# Reading the interface of a lipase minibinder

Target, a triacylglycerol lipase from Actinomycetes: MKLSRRMTLAAAVASSLAVTTGATSALAQDAATGYVALGDSYSSGLGSGDYGDSGDCKRSSKAYAQQWASANSPSSFDFTACSGAVTDDVLSSQLGPLSDSTGLVSISIGGNDAGFADTMQACVLQGEDVCLEKIDEAKSYVSGTLPGKLDSVYNAISDKAPAAKVVVMGYPRIYKLDGECSVGISEKSREAINSASDTLNDTIAKRAADHGFSFGDVRDAFTGHEICSGDAWLHSVTVPIGESYHPTETGQTSGYLPVLEANS

Starting binder: SSFKKFFKYFDEALNDIELAEKLLDELLKEANEKQKENIYEVFIQLMAVALEKKGFSKEEIKEKIKEKIKKYPDMKEYFELYEDYLD

The binder has 87 residues, so every residue numbered above 100 here belongs to the target. The site includes a helix carrying Asp118, Gln121, Val124, Leu125 and Gln126, a largely hydrophobic stretch from Ser236 to Ile241, and a loop from Glu180 to Ile185. Binder helices 1 and 3 make the main starting contacts.

All structures and outcomes here are computed by a model, with no laboratory measurement. Each design is built from the best so far, called the reference, and compared with it.

## Phe7→Val/Ile39→Met

Phe7, in helix 1, rests against Gln121, Leu125 and Ile241; Ile39, in helix 3, grazes Leu125. How does this design stack up against the reference?

Prediction: Far behind it, with no reliable bound arrangement. Valine probably cannot span the surface that the ring covers, though Met39 may share the blame.

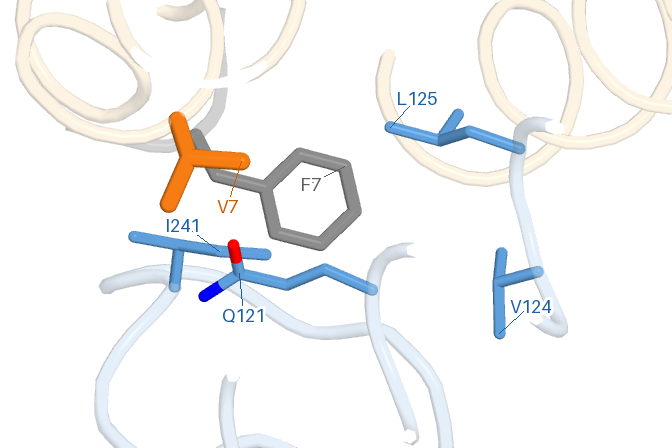
Phe7→Val, with the old side chain gray, the new one orange, and target Gln121, Val124, Leu125 and Ile241 blue. Dashes in these pictures mark polar contacts in a single prediction; the text follows the consensus of the predictions, so the two can differ.

## Phe3→Tyr/Gln45→Asp/Ala50→Gly

Phe3, in helix 1, contacts Leu125 and Gln126. In helix 3, Gln45 brushes Ser236 and Val237, and Ala50 brushes Val239. Is this a worse binder?

Prediction: Yes, much worse, and its placement is uncertain. Aspartate and glycine both favour helices poorly and may unsettle helix 3.

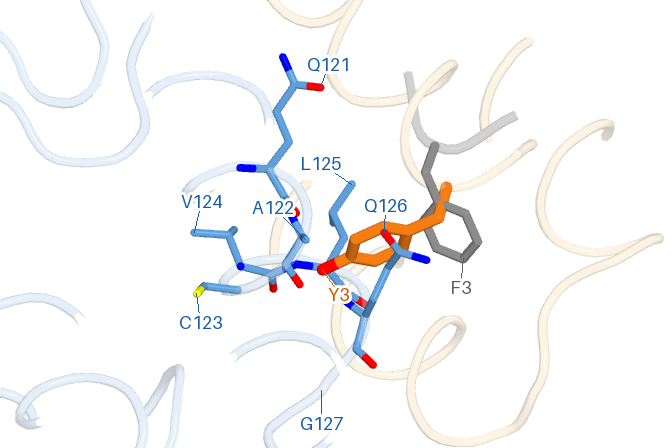
Phe3→Tyr, overlaid on the reference pose near Leu125 and Gln126.

## Phe6→Tyr/Asp11→Met

In helix 1, Phe6 skims Leu125, while Asp11 contacts Pro240 and hydrogen-bonds to the Ile241 backbone. What happens to binding?

Prediction: A large reduction, leaving no dependable pose. Methionine cannot replace that hydrogen bond, a plausible cause, although neither change is isolated.

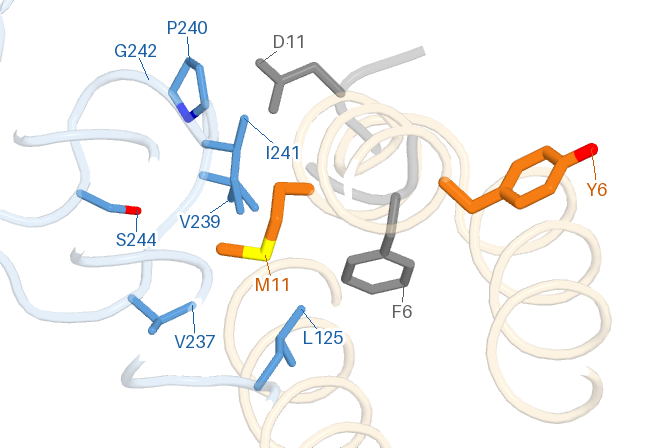
Asp11→Met/Phe6→Tyr, overlaid on the reference pose near Leu125, Pro240 and Ile241.

## Leu27→Asp/Ile39→Leu

Leu27, in helix 2, has no consistent target contact, and Ile39 only grazes Leu125. Do these changes strengthen binding?

Prediction: No, it becomes far weaker, with no convincing complex. The contacts do not explain this; a charge at position 27 might disturb the binder's own packing.

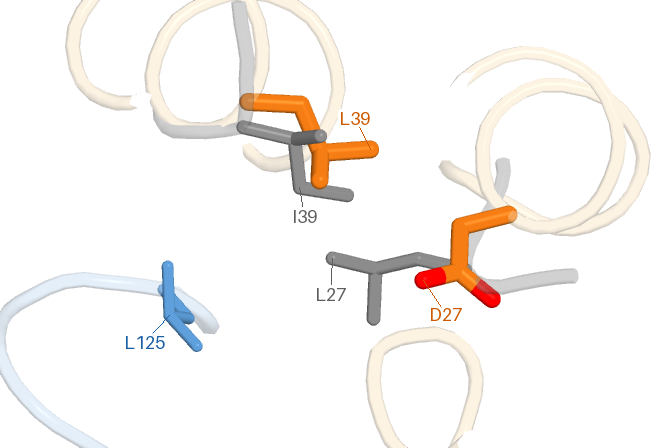
Ile39→Leu/Leu27→Asp, shown with Leu125.

## Lys4→Leu/Phe7→Ser

Lys4, in helix 1, forms a salt bridge with Asp118, and Phe7 spans Gln121, Leu125 and Ile241. Should this design count as a downgrade?

Prediction: Yes, a downgrade. Leu4 merely brushes Gln121, and binder Leu46 loses Ile241. Ser7 and the Phe3 backbone both hydrogen-bond to Gln121, apparently too little compensation for the salt bridge and ring.

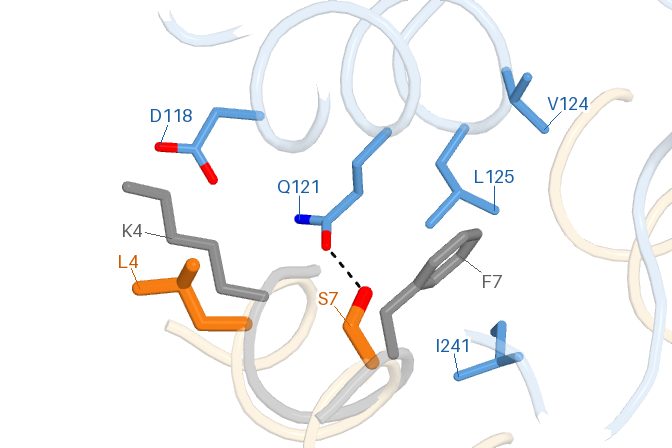
Phe7→Ser/Lys4→Leu beside Asp118, Gln121, Leu125 and Ile241.

## Phe3→Tyr/Asn38→Gln/Ile39→Phe

Phe3 and helix 3's Asn38 both lean on Leu125, which Ile39 just reaches. Is enlarging all three favourable or unfavourable?

Prediction: Strongly unfavourable. No trustworthy pose emerges, perhaps because the added bulk crowds Leu125.

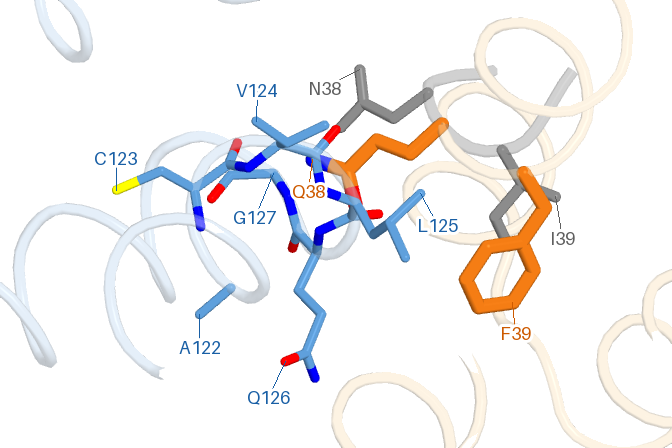
Asn38→Gln/Ile39→Phe, overlaid on the reference pose near Val124, Leu125 and Gln126.

## Gln45→Thr/Tyr85→Trp

Gln45 lightly touches Ser236 and Val237, while Tyr85, in helix 5, skims Glu180 and Ser182. How does this design compare with the reference?

Prediction: Roughly level, so the starting design stays. Thr45 brushes Val237 and Trp85 settles against Ser182. These edge positions seem to accommodate both changes without net benefit.

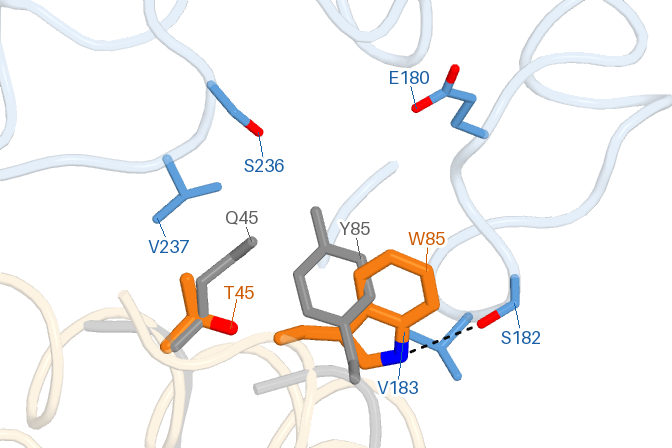
Tyr85→Trp/Gln45→Thr beside Glu180, Ser182, Ser236 and Val237.

## Lys4→Arg/Leu14→His/Gln45→Leu

Lys4 pairs with Asp118, helix 1's Leu14 rests on Val239, and Gln45 brushes Ser236 and Val237. Does this design bind worse?

Prediction: Yes, it binds worse. Arg4 keeps the salt bridge, but neither His14 nor Leu45 holds a target contact. Histidine may fit poorly beside hydrophobic Val239, though any of the changes could contribute.

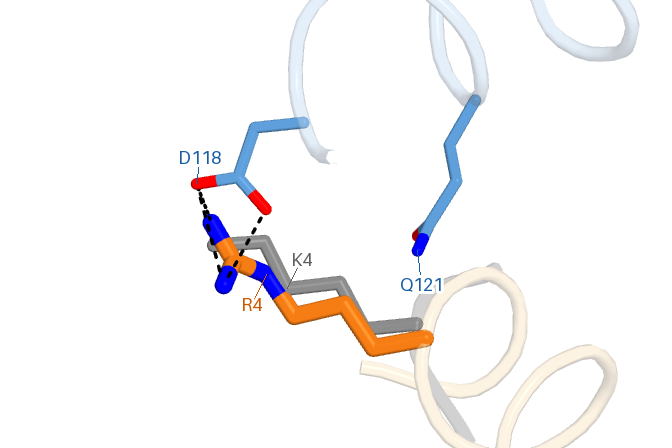
Lys4→Arg beside Asp118 and Gln121.

## Phe3→Tyr/Leu14→Val

Phe3 lies against Leu125 and Gln126, and Leu14 against Val239. What is the binding outcome?

Prediction: An improvement, and both changes enter the reference. Tyr3 keeps the old contacts, adds Gln121 and Ala122, and hydrogen-bonds to Asp118, while Val14 only grazes Val239. Phe6 now packs against Leu125, Phe7 gains Val124, and Phe10 gains Ile241.

Tyrosine's hydroxyl suits a carboxylate partner, and the two changes may seat helix 1 more closely. The earlier losses with Tyr3 therefore probably reflect its companion changes.

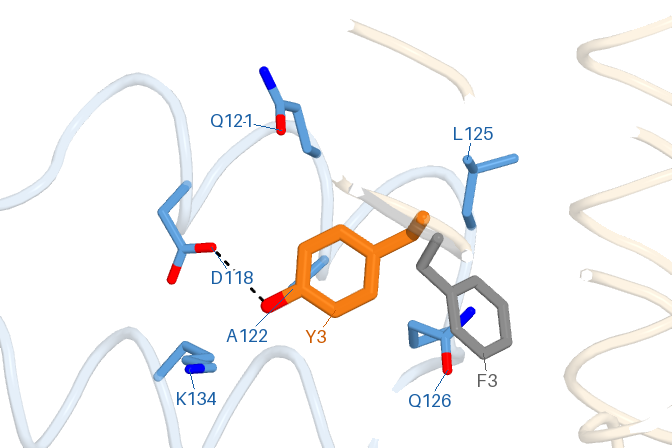
Phe3→Tyr beside Asp118, Gln121, Ala122, Leu125 and Gln126.

## Phe7→Ser/Asp11→Leu

Phe7 now covers Gln121, Val124, Leu125 and Ile241, and Asp11 still bonds to the Ile241 backbone. Does replacing them strengthen binding?

Prediction: No, it weakens sharply, and the binder has no reliable placement. Removing both ring and hydrogen bond likely strips helix 1 of two anchors.

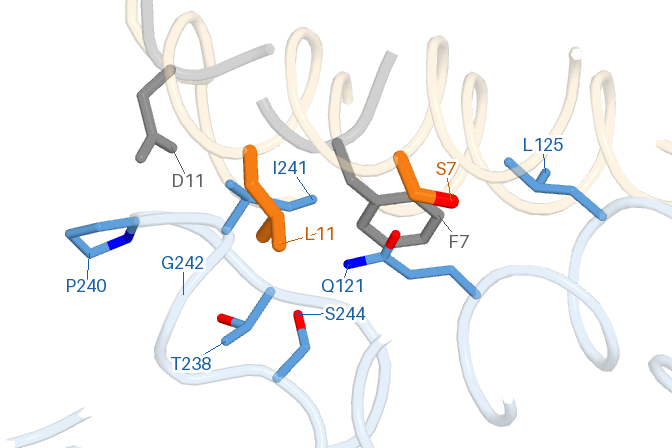
Asp11→Leu/Phe7→Ser, overlaid on the reference pose near Leu125, Pro240 and Ile241.

## Asn38→Phe/Ile39→Trp

Asn38 sits against Leu125, with Ile39 at its margin. Are two aromatic replacements a downgrade?

Prediction: Yes, a severe one, without a credible pose. Leu125 is hydrophobic, but there may be no room for large rings on this side of it.

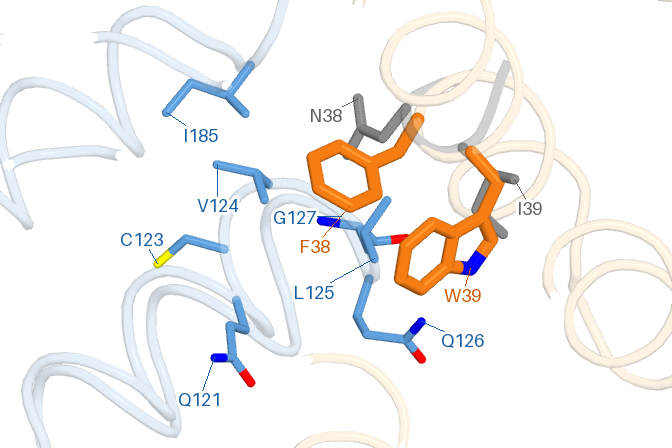
Asn38→Phe/Ile39→Trp, overlaid on the reference pose near Val124, Leu125 and Ile185.

## Val14→Ser/Glu41→Ser

Val14 grazes Val239, and Glu41, in helix 3, hydrogen-bonds to the Gly184 backbone. Are the serines favourable or unfavourable?

Prediction: Neither; they look neutral and are not kept. Ser14 contacts Val239, and Ser41 skims Val183 and Gly184. Asn38 gains hydrogen bonds to the Cys123 and Val124 backbones and Phe10 reaches Val237, but Tyr3 loses Asp118 and Ala122. The gains and losses may cancel.

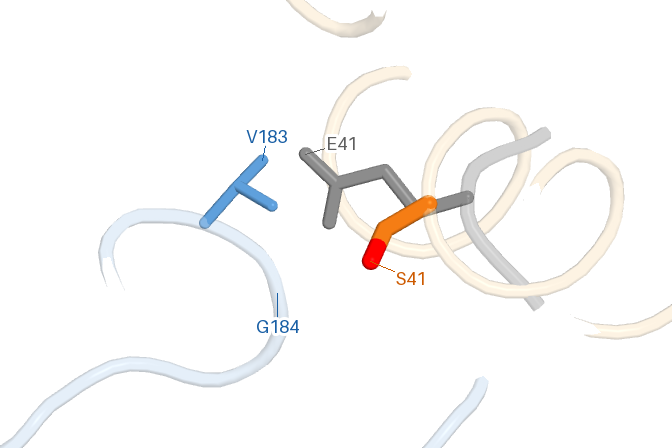
Glu41→Ser beside Val183 and Gly184.

## Tyr3→Leu/Phe7→Leu/Asn38→His

All three residues contact Leu125; Tyr3 also bonds to Asp118, and Phe7 reaches across to Ile241. Where does this design stand against the reference?

Prediction: Far behind it. Leu3 retains only Leu125 and Gln126, Leu7 only Gln121, and His38 stays on Leu125. The Lys4 salt bridge disappears, Phe6 loses Leu125, and Phe10 loses Ile241. Hydrophobicity alone seems insufficient without the rings' reach.

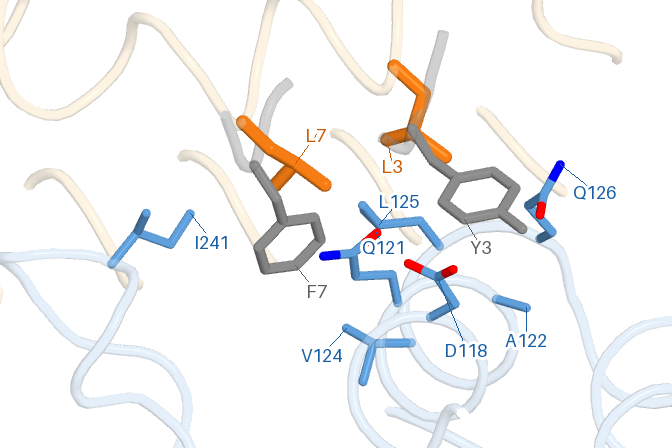
Tyr3→Leu/Phe7→Leu beside Asp118, Gln121, Leu125 and Ile241.

## Phe7→Leu/Leu46→Ala

Phe7 shares Ile241 with helix 3's Leu46, which also covers Val237 and Thr238. Is the binder worse with smaller side chains here?

Prediction: Yes, much worse, with no dependable complex. Shrinking both probably hollows out the packing around Ile241.

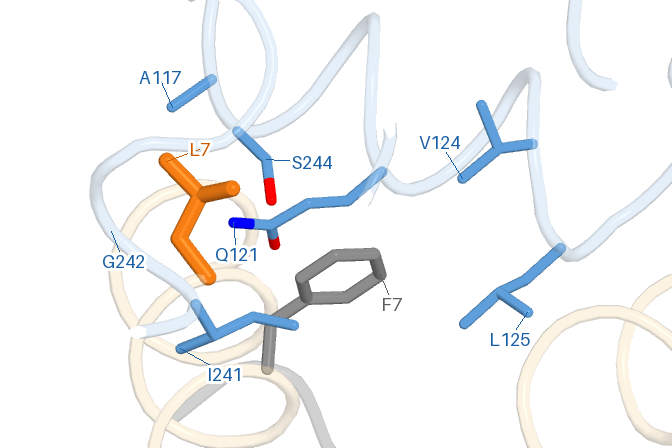
Phe7→Leu, overlaid on the reference pose near Gln121, Val124, Leu125 and Ile241.

## Phe7→Ser/Asn38→Asp

Phe7 and Asn38 meet Leu125 from different helices. What do these changes do to binding?

Prediction: A large reduction, and the pose is uncertain. Losing the ring while placing a charge beside Leu125 likely suits this nonpolar patch poorly.

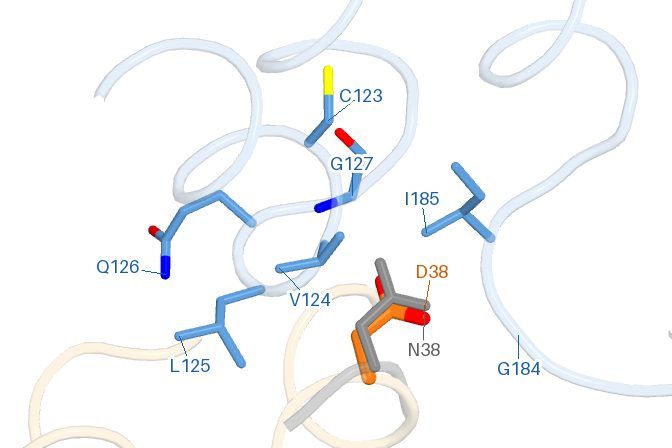
Asn38→Asp, overlaid on the reference pose near Val124, Leu125 and Ile185.

## Glu30→Asp/Lys34→Glu/Glu41→Thr

Glu30, in a loop, and Lys34, in helix 3, make no lasting target contact; Glu41 bonds to the Gly184 backbone. Do these changes strengthen binding?

Prediction: Yes, and all three are carried forward. Glu34 contacts Gly127 and hydrogen-bonds to the Glu128 backbone, Thr41 nestles against Val183 and Gly184, and Asp30 stays uninvolved. Tyr85 settles against Glu180, although Tyr3 loses Asp118 and Gln121. A carboxylate accepting a backbone hydrogen bond and a threonine methyl beside valine could both help; neither is tested alone.

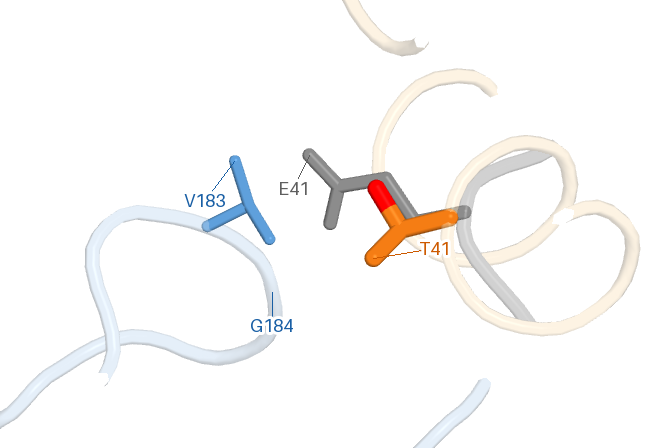
Glu41→Thr beside Val183 and Gly184.

## Ile17→Asn/Tyr85→Lys

Ile17, in helix 2, has no regular target contact, while Tyr85 rests on Glu180. Should this design be considered a downgrade?

Prediction: No, an upgrade, and both changes are kept. Lys85 hydrogen-bonds to the Glu180 backbone, and Tyr3 regains its Asp118 bond along with packing against Gln121 and Ala122. A flexible, positive donor plausibly suits this acidic spot, though Asn17, still without a steady contact, could help indirectly.

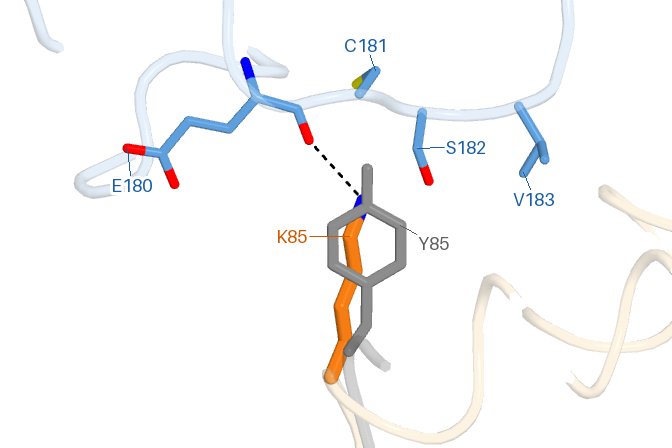
Tyr85→Lys beside Glu180, Cys181, Ser182 and Val183.

## What this target wants

The best design carries Phe3→Tyr/Leu14→Val/Ile17→Asn/Glu30→Asp/Lys34→Glu/Glu41→Thr/Tyr85→Lys. It is predicted to bind far better than the start, with a confidently modelled interface.

Its sequence: SSYKKFFKYFDEAVNDNELAEKLLDELLKDANEEQKENIYTVFIQLMAVALEKKGFSKEEIKEKIKEKIKKYPDMKEYFELYEDKLD

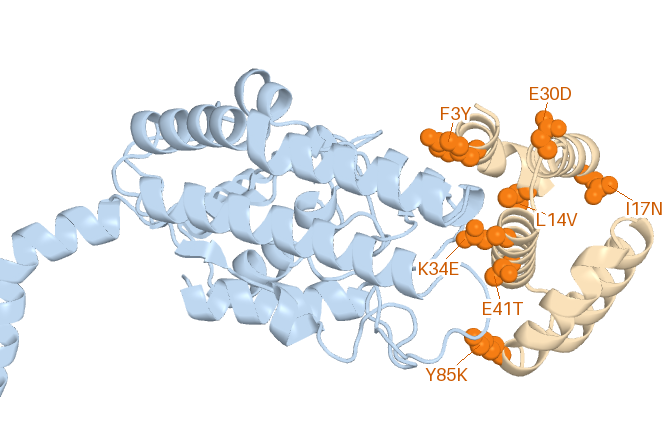
The final complex, with the target pale blue, the binder pale orange, and side chains that differ from the start as orange spheres.

The predictions favour an aromatic face on binder helix 1: Phe7 bridging Leu125 and Ile241, flanked by Phe6 and Phe10, with Tyr3 offering Asp118 a hydroxyl. On helix 3, hydrophobic Val42, Leu46 and Val49 extend the packing across Val124, Val237 and Thr238.

Around this core they favour polar partners. Lys4 pairs with Asp118, while others bond to the target backbone, including Asp11 to Ile241, Glu34 to Glu128, Asn38 to Ile185, Lys53 to Val239 and Lys85 to Glu180. Compact Thr41 fits against Val183, and position 14 tolerates small side chains.

The predictions argue against shrinking Phe7, making Asp11 hydrophobic, or replacing Asn38 or Ile39. Every design that does so loses predicted binding, although each carries other changes too, so the blame on any single position remains an inference.